A methionine on a β-strand lies in the middle of the site studied here on the toxin RelE from Embleya, with hydrophobic neighbours around it and charged residues farther out. The binder is a 63-residue helical minibinder. All structures and effects on binding described here are computer predictions, and none has been measured in a laboratory.

Target sequence: MSYLVVYDAPAARQKAGLPQPAVAALNDLESALERDPWSVGGRMHSGLKTMREVAFGAFGFITFVIEDNRVRVSVMNVVWTG

Starting binder: MTHEELFEEARKKLTPEEMKDFESVLKRVIRARGKKSVEDLTPERFSSFVDWMISAIEIARRQ

Here is the predicted structure of the unmutated complex.
């Protein structure tokens, strides 16, 4: 039914260091990813349909990979500059 | 490893199109951190970027 959002170890460390406004925005993004990751963000320029990036909040973006065969979204990197 | 060696390692493992994605995300990371070029990242930080980008692309290839 819904996707499981997981964080690769480096991304989890990046998430743990986020300030509260970033956490709130990322939680909203996580909910969208759980419901339908294919509607979130945009694919890269290559033919890789499942690797995507998306902005969150005013100063953040993530890179994630959709694994349909596992019903899972793997967040590979979290950036927040604010 | 030097920045040049790390960049060449990525080029050996990625297609030209995947390398465009690698460079696009790299530019976004450099800009987000207020830097001008990859040379402003430490070799350790650039190595980390290379590792997770290659991992992400390899996972995406299998889907």
């Amino acid at each position: 039914m819904s996707y499981l959002v997981v964080y690769d170890a480096p991304a989890a460390r990046q998430k743990a260091g986020l300030p509260q406004p970033a956490v709130a925005a990322l939680n909203d993004l996580e909910s969208a990813l759980e419901r339908d990751p294919w509607s979130v963000g945009g694919r890269m320029h290559s033919g890789l349909k499942t690797m995507r990036e998306v902005a969150f909040g005013a100063f953040g973006f993530i890179t994630f990979v959709i694994e349909d065969n596992r019903v899972r979204v793997s967040v590979m990197n979290v950036v927040w500059t604010g | 490893m030097t920045h040049e060696e790390l960049f060449e390692e990525a080029r050996k493992k990625l297609t030209p199109e995947e390398m465009k994605d690698f460079e696009s995300v790299l530019k976004r990371v450099i800009r987000a951190r207020g830097k001008k070029s990859v040379e402003d990242l430490t070799p350790e930080r650039f190595s980390s970027f290379v590792d997770w980008m290659i991992s992400a692309i390899e996972i995406a290839r299998r889907q």

That methionine is target M51. At the start, the binder's third helix covers it and nearby target L48, V65 and M76. The second helix lies along the target's M44–S46 loop, where binder D21 forms hydrogen bonds, and binder R28 makes a salt bridge with target E53. Each variant is built on the best design so far, called the incumbent, and compared with it.

The first variant combines E17→L, W52→I and Q63→N, and it comes out far ahead in the prediction. Binder L17 touches target S46, as the glutamate did. At binder position 52 in the third helix, isoleucine keeps the tryptophan's contacts with target M76 and N77 but exchanges T63 for P10. The shorter N63, at the binder's tip, stays against target T50 and E67 while losing a hydrogen bond to the D68 backbone. A compact side chain may fit better than the bulky indole, but the credit cannot be divided. All three mutations are carried forward.

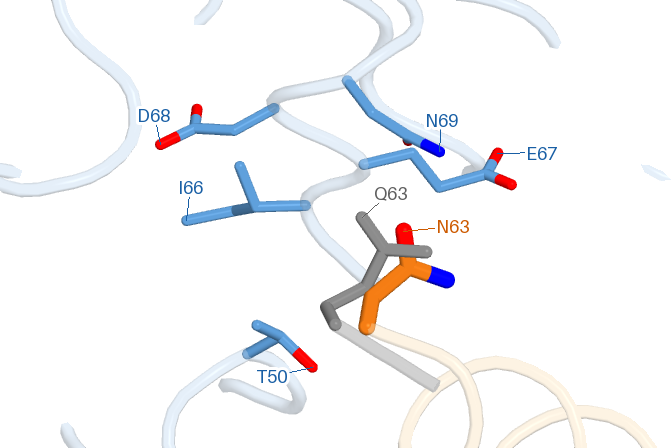
Q63→N beside target T50, E67 and D68, with the old side chain in gray, the new one in orange and target residues in blue. Here and below, any dashes link polar atoms that lie close in one sampled model; the description keeps to bonds found in a majority of the models.

With V25→E and S55→K, predicted binding is improved. Binder S55 only grazed target M76, whereas lysine lies against it and reaches target D8 to form a salt bridge. Binder E25 retains the valine's contact with target M44 and adds a hydrogen bond to T63, though it brings a negative charge close to target E53. The new polar interactions plausibly outweigh that repulsion, and both mutations join the incumbent.

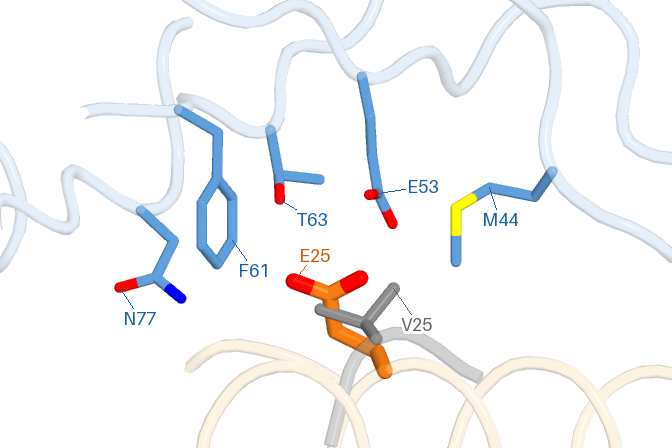
V25→E among target M44, E53, F61 and T63.

The pair I59→Y and R61→G ranks far worse, and the model cannot place the binder reliably. In the incumbent, binder I59 rests on target V65, E67 and M76, while binder R61 only brushes target L48. Tyrosine may be too large for that spot, and glycine may loosen the end of the third helix.

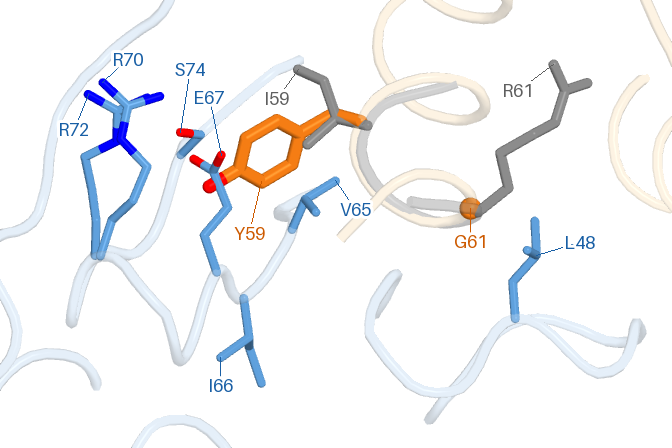
I59→Y and R61→G laid onto the incumbent's pose, near target L48, V65 and E67.

A variant carrying E18→Q, A56→S and N63→Q falls far behind in the prediction. Binder position 18 loses its faint contact with target L48. Binder S56 still meets target M51 but no longer M76, and its hydroxyl is probably a poor match for these methionines. Binder Q63 gains hydrogen bonds to target N69 and the D68 backbone, yet binder D21 and A60 lose theirs to target H45 and T50, respectively. The gains at the tip thus accompany a wider loosening.

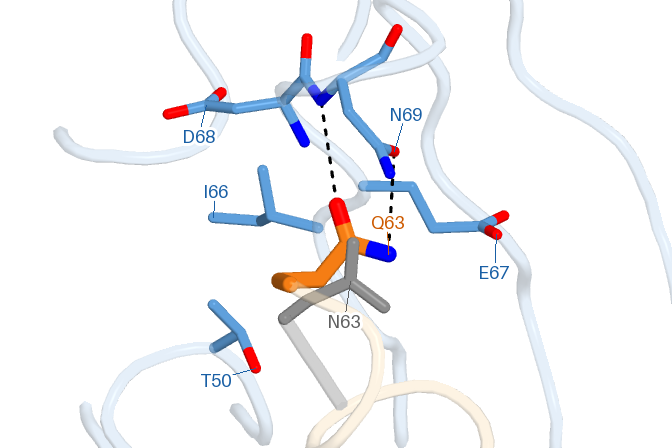
N63→Q near target T50, E67, D68 and N69.

L17→T together with N63→Y leaves predicted binding essentially unchanged. Binder T17 skims target S46 and G47, much as leucine skimmed S46. Binder Y63 keeps the contacts with target T50 and E67 and adds a hydrogen bond to N69. Both positions appear to tolerate some change, unless the two effects cancel. The incumbent stays.

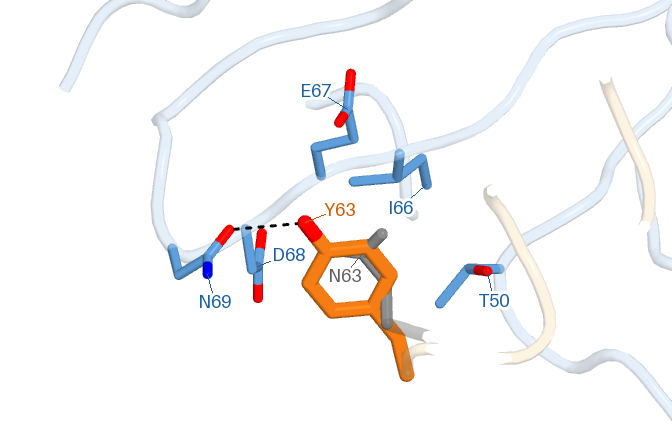
N63→Y with target T50, E67 and N69.

When A56→L is paired with I57→Q, predicted binding is greatly reduced, and no dependable complex emerges. These binder residues cover the middle of the site, with A56 against target M51 and M76, and I57 against L48 and M51. Leucine probably needs more room than the helix leaves here, while glutamine puts a polar amide on a hydrophobic surface.

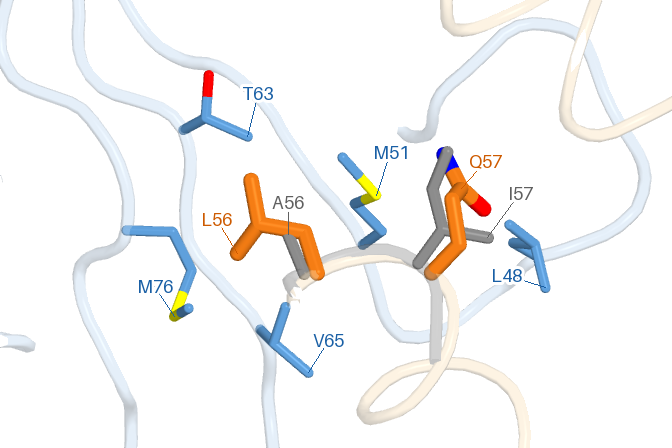
A56→L and I57→Q superimposed on the incumbent's pose, with target L48, M51 and M76.

The variant with P43→V and I59→L ranks better. Binder position 43, early in the third helix, has no lasting contact with the target as either residue. Binder L59 keeps the isoleucine's contacts with target V65 and E67, but both it and binder I52 lose touch with M76. The contacts do not explain the gain, although leucine's greater preference for helices could contribute. Both mutations are kept.

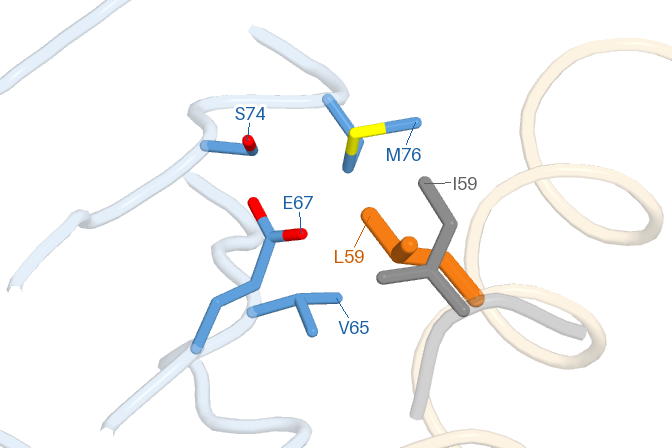
I59→L beside target V65, E67 and M76.

Combining E25→Y with A56→N puts the design far behind in the prediction. Binder Y25 leaves target M44 for F61 and N77, forming a hydrogen bond with the latter. Binder N56 stays between target M51 and M76 and hydrogen-bonds to T63. Contacts shift elsewhere too: binder D21 now reaches target M51, while binder V29 loses target F61 and binder I57 loses target L48. The larger side chains seem to reseat the helices at the expense of hydrophobic packing.

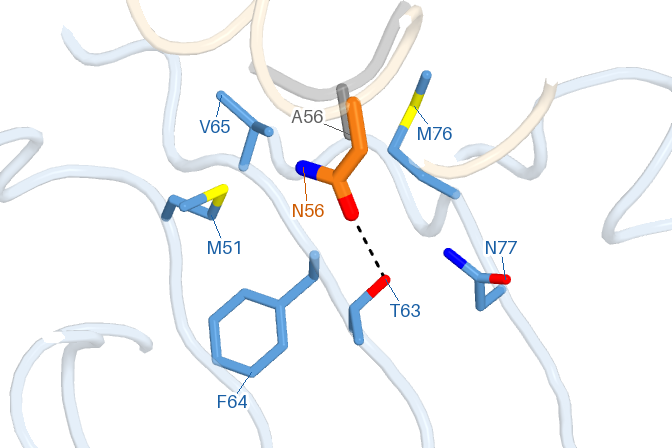
A56→N among target M51, T63 and M76.

E18→Q, E25→K and A60→I together rank far worse, leaving the binder's position uncertain. Binder E18 is peripheral, and lysine at binder position 25 might have been expected to suit target E53. Binder A60, however, nestles among target L48, M51 and V65, with its backbone hydrogen-bonded to T50. Crowding by isoleucine there is a plausible cause, though it is not tested alone.

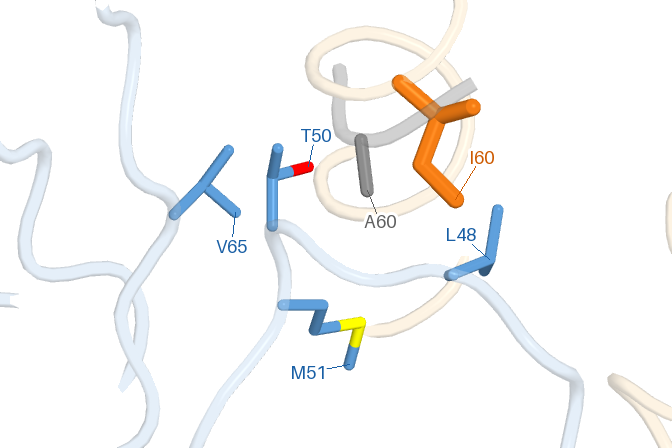
A60→I placed on the incumbent's pose, amid target L48, T50, M51 and V65.

Predicted binding is sharply reduced by V29→I with A56→V, and the model settles on no trustworthy arrangement. The first mutation adds a single carbon where the binder's second helix meets target F61. The second puts a branched side chain against target M51 and M76. Since serine, leucine and asparagine at binder position 56 also appear in much poorer variants, a tight fit around the alanine is the likelier explanation.

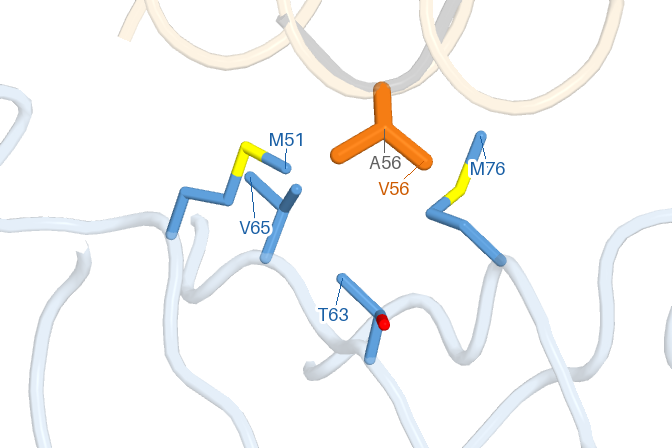
A56→V overlaid on the incumbent's pose, next to target M51, V65 and M76.

A variant with R45→Q and I57→A comes out far behind, again without a reliable predicted complex. Binder R45 makes no persistent contact with the target. Binder I57 lies across target L48 and M51, and alanine is probably too short to cover them.

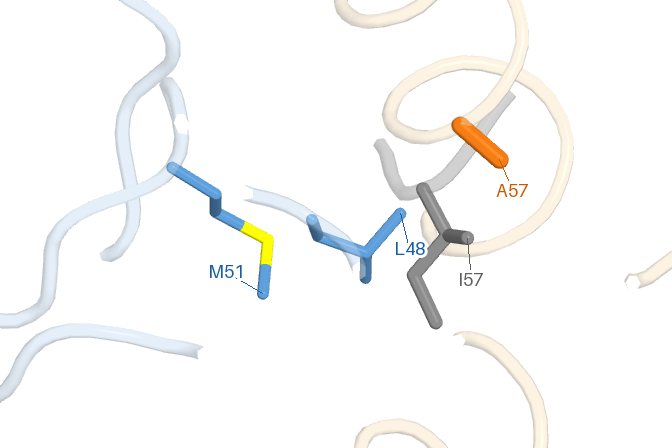
I57→A beside target L48 and M51.

Pairing R11→K with I57→A ranks far worse and gives no well-defined binding mode. R11→K is a conservative mutation in the binder's first helix, away from the interface. The same result with two different off-interface partners points to the loss of binder I57, and its cover of target L48 and M51, as the cause.

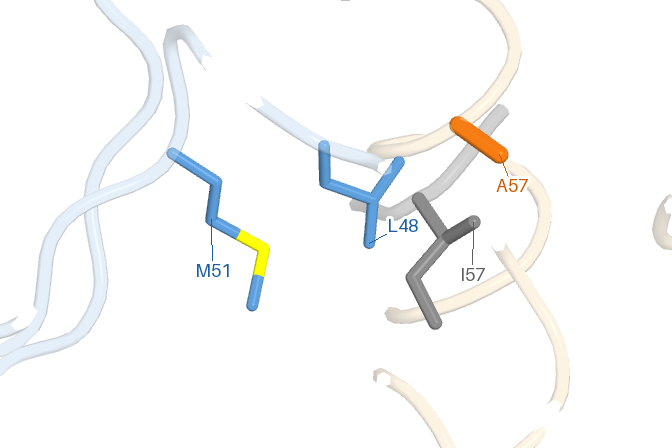
I57→A with target L48 and M51.

For L17→Y plus K55→I, predicted binding is much reduced, and the binder's placement becomes doubtful. Binder L17 has only a glancing contact with target S46. Isoleucine at binder position 55 might still touch target M76, but it cannot replace the lysine's salt bridge with D8. That loss is the more obvious cost, although the bulky tyrosine may contribute.

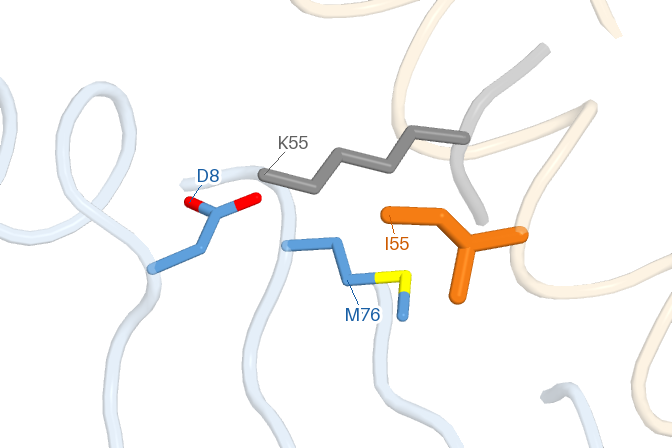
K55→I shown on the incumbent's pose, with target D8 and M76.

The combination of L17→I, E25→D and V29→Q ranks worse. Binder I17 sits against target S46. The shorter binder D25 gains a salt bridge with target R43, but gives up M44 and remains near the like charge of E53. Binder Q29 leaves the ring of target F61 and only brushes N77 and V79, while binder A60 loses target M51. The new salt bridge apparently does not repay the lost nonpolar contacts.

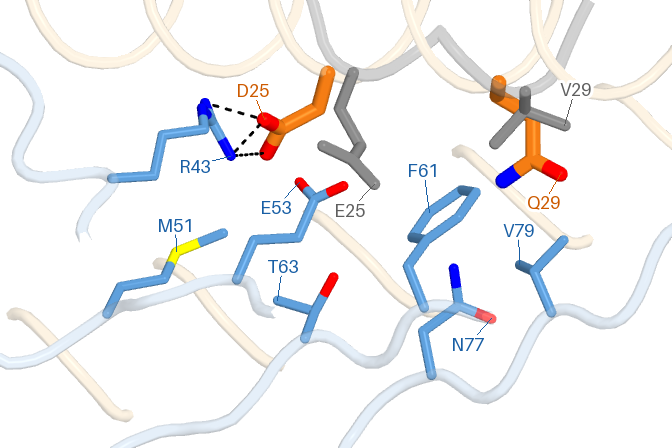
E25→D and V29→Q near target R43, E53, F61 and N77.

With E25→N, R28→I and L59→F, the design lands far behind in the prediction. Binder N25 replaces the repulsion from target E53 with a hydrogen bond, but loses M44. Binder I28 keeps the arginine's contact with target F61 and forfeits its salt bridge with E53. Binder F59 extends beyond target V65 and E67 to S74 and M76. The lost salt bridge is a likely cost, and the ring may fit poorly despite touching more of the target.

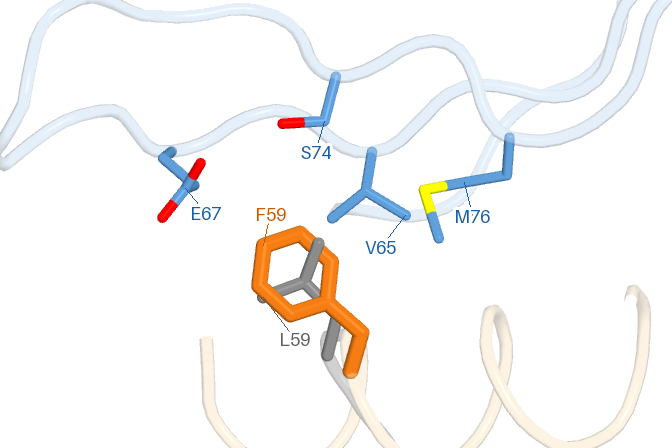
L59→F against target V65, E67, S74 and M76.

A variant bearing R28→I, K55→H and N63→H ranks far worse, and the model finds no convincing way to dock it. Binder position 63, beside target T50 and E67, has already accepted a ring. The other two mutations remove the long, positive side chains that pair with target E53 and D8. Histidine is shorter than lysine and mostly neutral, so both salt bridges are probably lost.

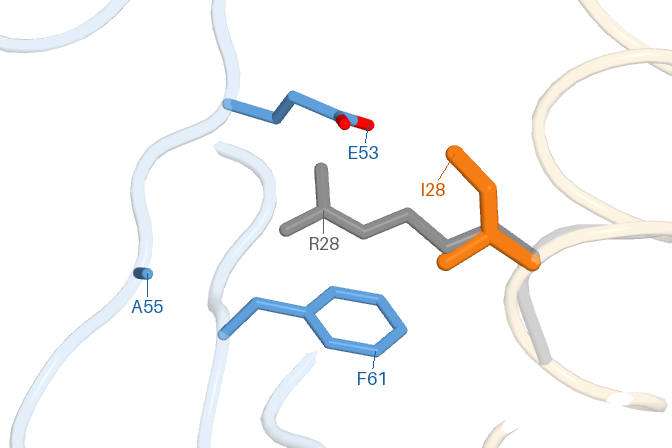
R28→I laid onto the incumbent's pose, near target E53, A55 and F61.

The best design overall carries E17→L, V25→E, P43→V, W52→I, S55→K, I59→L and Q63→N. It ranks far better than the starting binder, and its interface is predicted with confidence.

Final binder: MTHEELFEEARKKLTPLEMKDFESELKRVIRARGKKSVEDLTVERFSSFVDIMIKAIELARRN

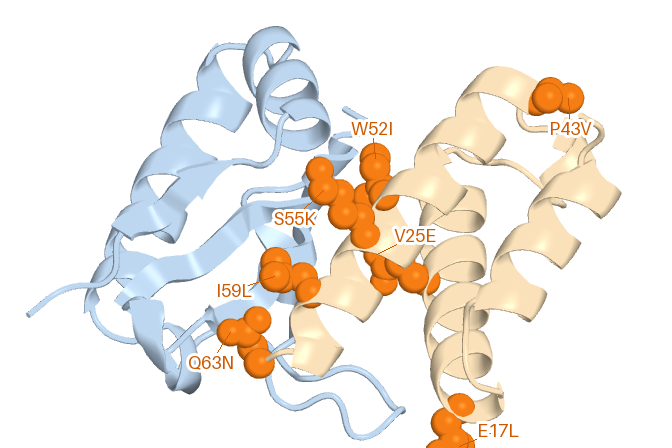
The final complex, with the target in pale blue, the binder in pale orange and side chains that differ from the start as orange spheres.

On this target, the predictions favor a close hydrophobic fit bordered by salt bridges, although individual preferences are inferred from mutations made in groups. The binder's third helix carries the core. It appears to need alanine at 56 and 60, a substantial hydrophobic side chain at 57, and aliphatic residues at 52 and 59, which together meet target P10, L48, M51, V65 and M76. Around that core, the favored design has binder R28 paired with target E53, K55 with target D8, and V29 against target F61. Binder E25 reaches target M44 and is preferred despite the nearby negative charge. Binder D21, never varied, hydrogen-bonds to target H45 and S46, while binder positions 17 and 63 seem more permissive.

The changes to avoid are larger or polar residues at binder position 56, bulk at 60, a small or polar residue at 57, aromatic rings at 59, and removal of the positive charge at 28 or 55. Extra hydrogen bonds bring no predicted gain in the variants where the hydrophobic packing gives way.